The target, a peptidyl-prolyl cis-trans isomerase: MSRLLIICCLSLFALSACKKANGDIAQIKEQAAKDDQLLRDYIAQNGLTGQAKQVKPLGSNVDTIGVWYIVSDPGTGSNVIANSSLITVGYTGKILTTGKVFASTDTFHPAYTLGNLIKGWQLGLTYSGVKKGGKVRLLMASRYGYGPYDQPNLNLPANSVLDFDIDIFDITN

The starting 67-residue minibinder: MATLFKDKDGNVRLEMTIEETKKLDLKAEGPAYFTFTLDGKKYKALMDFEIDEDGDEYVVFKIEEIK

The two are predicted to dock like this:
């Protein structure tokens, strides 16, 4: 049986799903408010207010974007980081509230196309303007990371607010 | 069950409730896309939150089969 047949069977539920999605809507809004407040509190309580910048698309309401970046080294070079860029990185990811490391590249420097990464990396790195050799810390609400999906193999709970320290070793456009 | 749609730009999208998508056993691949298996085939899934016409957010995945 093809996936398209599954889609056809579930199309009748799509009309009902508009009503079922109301539960998700409330859940998403509640978690966003929680996460965004947690980020603001963390930044204030840890002396980061003057250093952390919130992603601000031109003309947007700042309160709707739960991604913050701190550039400790802007790096150098001519390549502008964008979602189409291939970036070579090292990183450590932590749960913001506990400081527990859930992922680290250690001595390995993987390369990724930025547009294939979690939304918080896409937004945080592009708005930071970081160049080759740069260092950026990203703080992000769960919806910009792994959302409501726990990752048992990483010991990462659902709805975790995330803290990434990222070194940019190369940017290829 | 999962609902798969092809949008105007050719992206295959997965629209489900959060409860339904939890049944897919989504696995993170570093800071990248999730992976999951459905009907014996493996997929990449890039999560996003989109806003509908009424201003309400919902979860979507752009998916691609891994060969």
């Amino acid at each position: 049986m093809s996936r398209l047949l599954i889609i056809c069977c579930l199309s009748l539920f799509a009309l009902s799903a508009c009503k079922k999605a109301n539960g998700d809507i409330a859940q998403i809004k509640e978690q966003a408010a929680k996460d965004d407040q947690l980020l603001r509190d963390y930044i204030a309580q840890n002396g980061l207010t003057g250093q952390a910048k919130q992603v601000k698309p031109l003309g947007s309401n700042v309160d709707t974007i739960g991604v913050w970046y701190i550039v400790s080294d802007p790096g150098t070079g001519s390549n502008v980081i964008a979602n189409s860029s291939l970036i070579t990185v090292g990183y450590t990811g932590k749960i913001l509230t506990t400081g527990k490391v859930f992922a680290s590249t250690d001595t390995f420097h993987p390369a990724y196309t930025l547009g294939n990464l979690i939304k918080g990396w896409q937004l945080g790195l592009t708005y930071s303007g970081v160049k080759k050799g740069g260092k950026v810390r990203l703080l992000m609400a769960s919806r910009y990371g792994y959302g409501p999906y726990d990752q048992p193999n990483l010991n990462l709970p659902a709805n975790s607010v995330l803290d990434f320290d990222i070194d940019i070793f190369d940017i290829t456009n | 069950m999962a609902t798969l749609f092809k949008d105007k730009d050719g992206n295959v999208r997965l629209e489900m409730t959060i409860e339904e998508t939890k049944k897919l056993d989504l696995k993170a691949e570093g800071p990248a896309y999730f992976t999951f298996t459905l009907d014996g085939k493996k997929y990449k899934a890039l999560m996003d939150f989109e806003i509908d016409e009424d201003g309400d957010e919902y979860v979507v995945f752009k998916i691609e089969e891994i060969k």

The target site comprised a hydrophobic pocket around Tyr91, Tyr112 and Trp121, a tyrosine-bearing stretch from Tyr146 to Gln151, and a helix presenting Asp24, Ile25 and Ile28. All structures and effects on binding described here were computed predictions, not laboratory measurements.

## Variant 1: position 57

With glutamate 57 to methionine, the binder likely ranked alongside the parent sequence, the best design so far. Methionine rested against target Ile28, which glutamate had only grazed, but the pose shifted and binder Lys22 left target Pro148. The mutation was not kept.

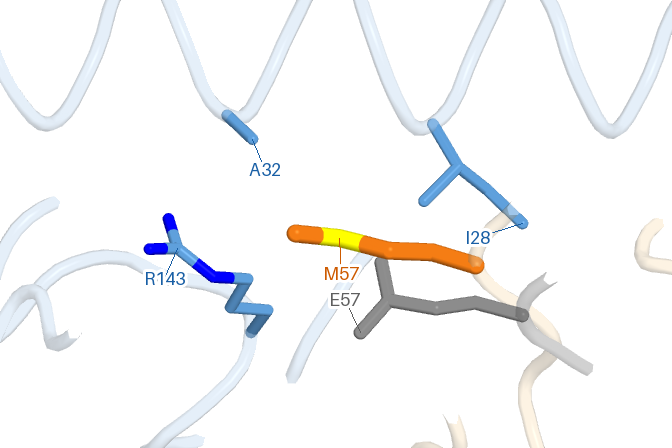
Glutamate 57 (gray) to methionine (orange), with target Ile28, Ala32 and Arg143 in blue. Here and below, any dashes link polar atoms that lie close in one sampled model; the text counts only contacts that most of the models share.

## Variant 2: position 18

Once isoleucine 18 to asparagine was introduced, the binder was predicted to bind more loosely. Isoleucine had lain against target Asp24, Ile28 and Pro148. The variant could not be placed reliably, but a polar amide probably suited this largely nonpolar patch poorly.

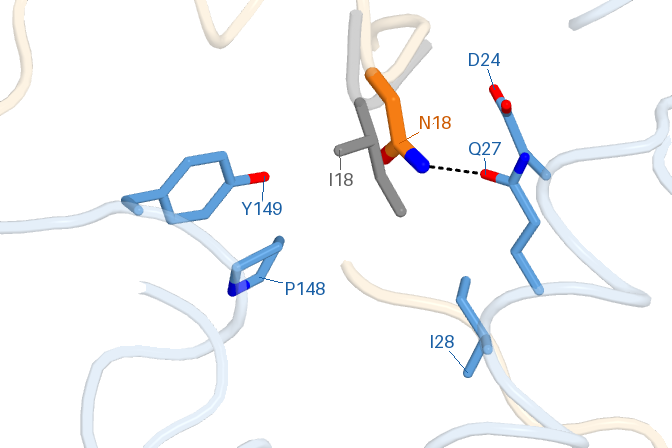
Isoleucine 18 to asparagine, near target Asp24, Ile28 and Pro148.

## Variant 3: positions 56 and 61

Swapping aspartate 56 to serine and phenylalanine 61 to arginine gave a weaker predicted binder. Aspartate had formed a salt bridge with target Lys29, and phenylalanine had leaned on target Tyr149. No dependable pose emerged, and removing either the acid or the ring could have been responsible.

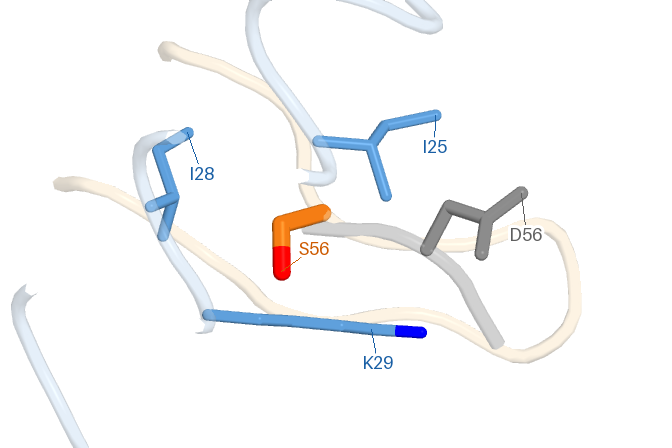
Aspartate 56 to serine, overlaid on the parent pose, with target Ile25, Ile28 and Lys29.

## Variant 4: position 4

With leucine 4 to valine, predicted binding was about level with the parent sequence, which was retained. Neither side chain touched the target steadily. Elsewhere, some contacts with target Pro148 and Tyr149 disappeared, including the hydrogen bond from binder Thr21, at no evident cost.

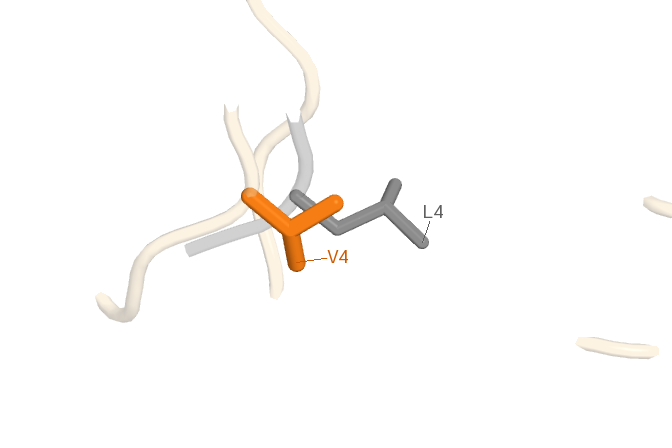
Leucine 4 to valine, with the parent binder overlaid on the new pose.

## Variant 5: position 21

After threonine 21 to leucine, the binder was expected to bind far more loosely. From the binder's helix, threonine had both touched and hydrogen-bonded to target Tyr149. The new pose was uncertain, but variant 4 had tolerated losing that bond, so leucine's bulk seemed the likelier problem.

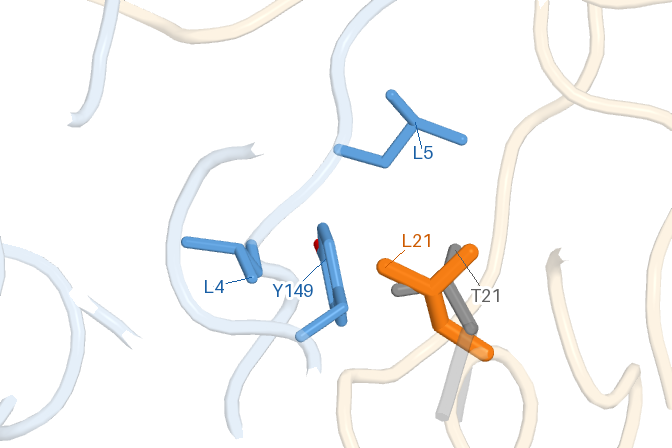
Threonine 21 to leucine, near target Leu4, Leu5 and Tyr149.

## Variant 6: position 41

Changing lysine 41 to valine left modelled binding much as before, and the parent sequence stayed. Neither residue held a steady target contact. The hydrogen bond between binder Thr21 and target Tyr149 vanished again, further suggesting that it was dispensable.

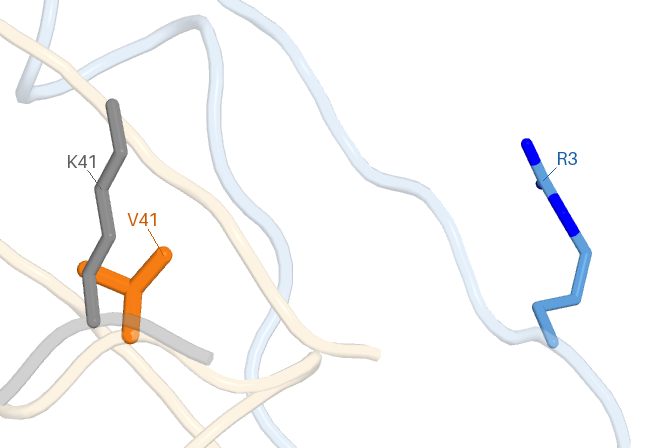
Lysine 41 to valine, with target Arg3.

## Variant 7: positions 26 and 31

With leucine 26 to isoleucine and proline 31 to methionine, predicted binding fell below that of the parent sequence. Both sat in binder loops, leucine against target Tyr149 and proline in the aromatic pocket. Without a trustworthy pose, altered branching at 26 and a long, flexible chain at 31 both remained possible causes.

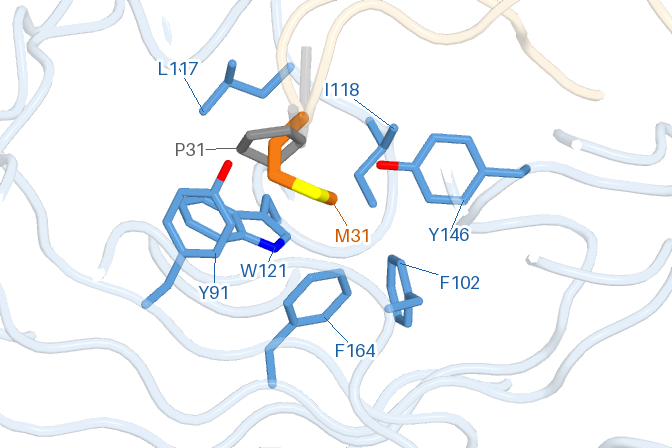
Proline 31 to methionine, among target Tyr91, Leu117, Trp121 and Phe164.

## Variant 8: position 18

Once isoleucine 18 to leucine was made, the binder was predicted to bind as before. In a shifted pose, leucine kept the backbone hydrogen bond to target Asp24 but lost Ile28 and Pro148. Though not kept, it fared better than asparagine, suggesting that nonpolar character mattered more than exact shape.

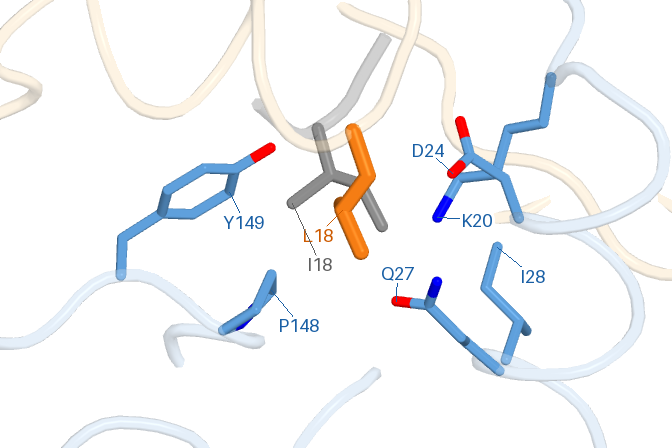
Isoleucine 18 to leucine, near target Asp24, Ile28 and Pro148.

## Variant 9: positions 47 and 65

Swapping methionine 47 to histidine and glutamate 65 to tyrosine weakened computed binding. Methionine had nestled against target Tyr146, Gly147 and Tyr149, whereas glutamate had no steady partner. That cast suspicion on the polar, rigid histidine, although the pose was unresolved and neither mutation was tested alone.

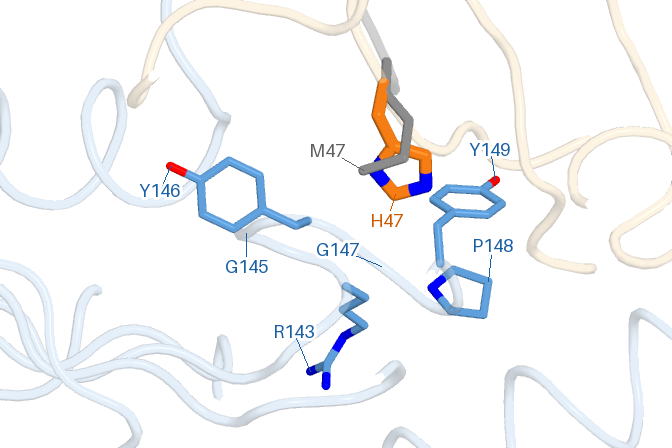
Methionine 47 to histidine, beside target Tyr146, Gly147 and Tyr149.

## Variant 10: positions 31 and 57

With proline 31 to isoleucine and glutamate 57 to methionine, the binder ranked above the parent sequence in predicted binding. Isoleucine preserved proline's contacts with target Tyr91, Tyr112 and Trp121 and the backbone hydrogen bond with Ile118, while also reaching Leu117 and Phe164. The pose shifted, and methionine again met target Ile28.

Because the methionine alone had been neutral, fuller packing of the pocket by the branched isoleucine probably explained the gain, though the two may have cooperated. Both were carried forward.

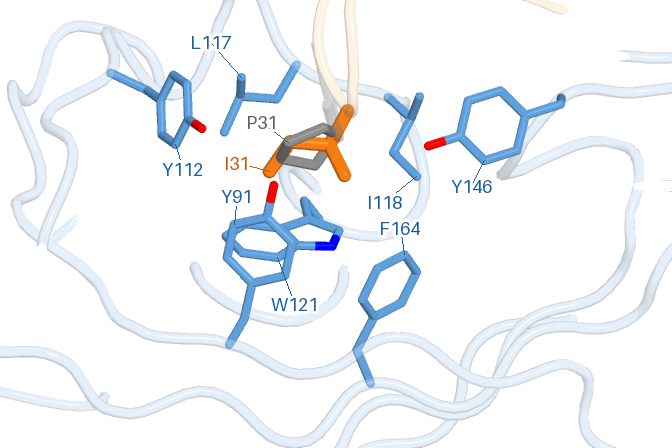
Proline 31 to isoleucine, among target Tyr91, Tyr112, Leu117, Trp121 and Phe164.

## Variant 11: positions 46 and 47

After leucine 46 to isoleucine and methionine 47 to leucine, modelled binding was far looser. Binder Leu46 had touched target Asn116, and Met47 the stretch around target Tyr146. No reliable placement was found. That stretch may have needed methionine's unbranched reach, but position 46 could also have contributed.

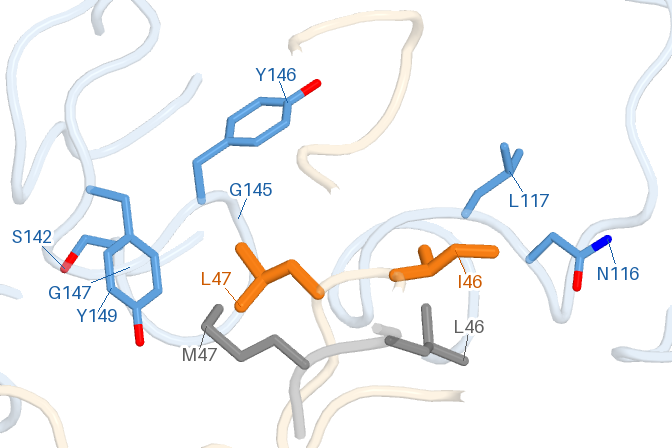
Leucine 46 to isoleucine and methionine 47 to leucine, with target Asn116, Tyr146 and Tyr149.

## Variant 12: position 51

Changing isoleucine 51 to threonine produced a stronger predicted binder, which became the parent sequence. Neither residue at this strand position engaged the target steadily. The pose shifted and binder Asp56 lost its salt bridge to target Lys29, so the contacts did not explain the gain.

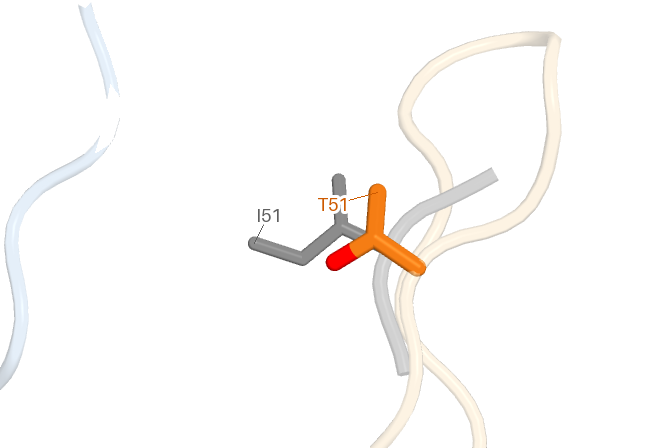
Isoleucine 51 to threonine, with no target residue near enough to draw.

## Variant 13: positions 33 and 61

With tyrosine 33 to threonine and phenylalanine 61 to valine, expected binding fell far below that of the parent sequence. Binder Tyr33 had bonded backbone to backbone with target Asn116, and the ring at 61 had met target Tyr149. The variant's pose was unclear. Both variants lacking Phe61 had done worse, hinting that its ring mattered, but each carried another mutation.

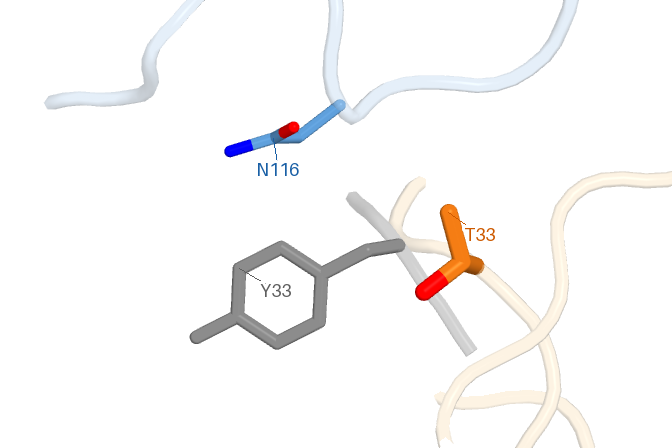
Tyrosine 33 to threonine, beside target Asn116.

## Variant 14: positions 15 and 17

Once glutamate 15 to serine and threonine 17 to serine were introduced, the binder was predicted to bind more tightly, and both were kept. Position 15 went from brushing target Lys20 to brushing Cys18 and Lys19, while 17 still only skimmed target Asp24. Smaller side chains at the rim may have allowed the accompanying pose shift, but such faint contacts explained little.

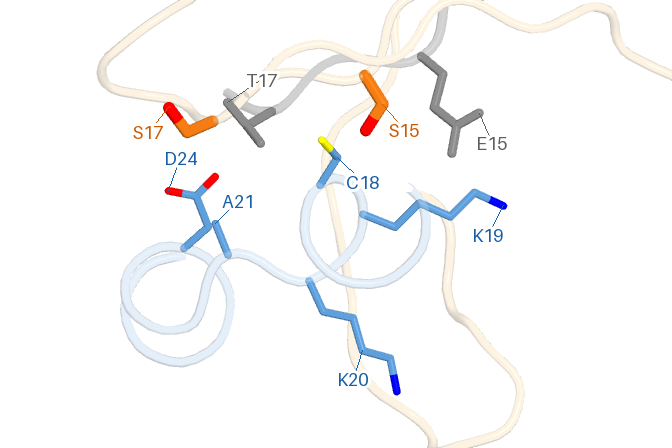
Glutamate 15 to serine and threonine 17 to serine, near target Cys18, Lys19, Lys20 and Asp24.

## Variant 15: positions 54 and 56

Swapping aspartate 54 to glycine and aspartate 56 to lysine left a far weaker predicted binder. Glycine gave up a salt bridge to target Lys20, while lysine still touched target Ile25. As the pose shifted, binder Tyr33 lost its backbone bond to target Asn116, and binder Phe34 left target Tyr149. Removing negative charge near the target's lysines plausibly hurt, as might a more flexible loop.

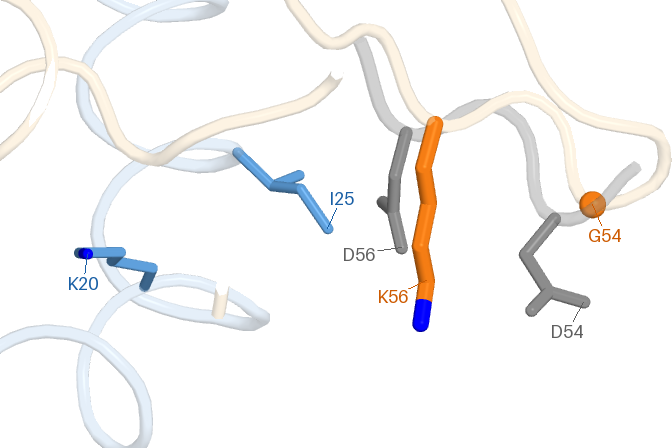
Aspartate 54 to glycine and aspartate 56 to lysine, with target Lys20 and Ile25.

## Variant 16: positions 27 and 44

With lysine 27 to glutamine and lysine 44 to glutamine, the binder ranked far below the parent sequence in modelled binding. The lysines had made only glancing contact with target Gln151 and Asn116, respectively, and the variant had no convincing pose. The contacts did not account for the drop.

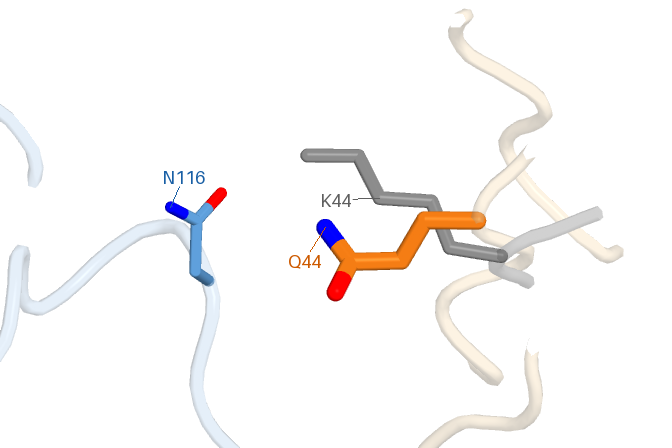
Lysine 44 to glutamine, overlaid on the parent pose, with target Asn116.

## Variant 17: positions 4 and 34

After leucine 4 to isoleucine and phenylalanine 34 to tyrosine, the binder was predicted to bind more loosely. Binder position 4, by now against target Leu4 and Leu5, kept only Leu5. Tyrosine gained a hydrogen bond to the backbone of target Tyr146 but lost Tyr149, and binder Leu26 lost its backbone bond to target Gln151. The new bond apparently did not repay these combined losses.

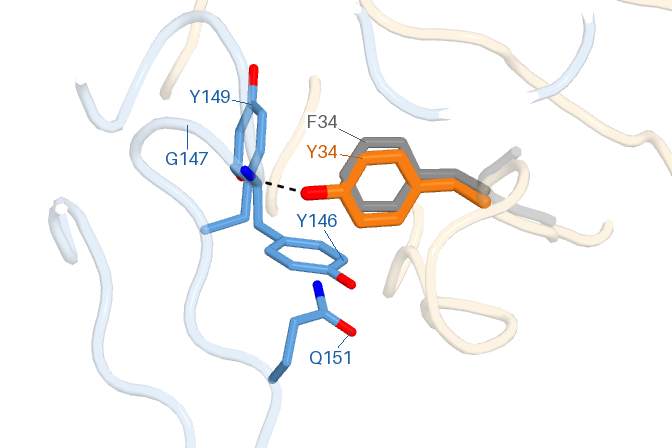
Phenylalanine 34 to tyrosine, near target Tyr146, Tyr149 and Gln151.

## The resulting design

Variant 14 was best overall, with far better predicted binding than the start. It carried the new residues Ser15, Ser17, Ile31, Thr51 and Met57.

Its sequence: MATLFKDKDGNVRLSMSIEETKKLDLKAEGIAYFTFTLDGKKYKALMDFETDEDGDMYVVFKIEEIK

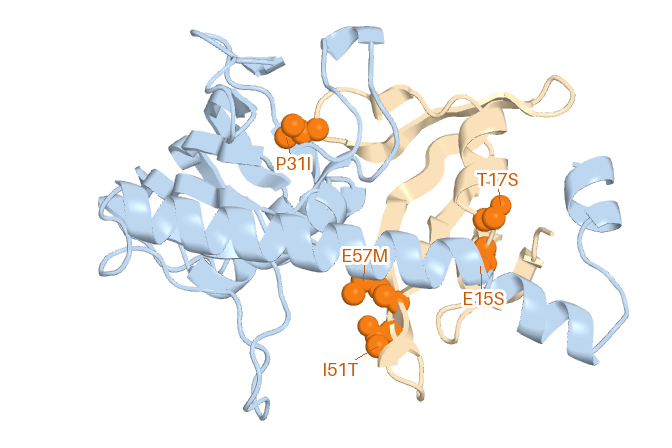
The final complex, with the target pale blue, the binder pale orange and mutated side chains as orange spheres.

The predictions favored a branched hydrophobic residue, isoleucine, at binder position 31 in the aromatic pocket. Around target Tyr146 and Tyr149, they favored keeping the binder's small Thr21 and, on evidence from paired mutations only, flexible Met47 and aromatic Phe34 and Phe61. A nonpolar side chain suited binder position 18, and acids appeared to suit 54 and 56. Backbone hydrogen bonds from binder positions 26, 28, 30, 31 and 33 supported this packing.

The predictions disfavored a polar amide at 18 and leucine's bulk at 21. They also suggested caution with replacing Met47, adding a hydroxyl at 34, removing the acids at 54 and 56, or changing the seemingly peripheral binder Lys27 and Lys44 together.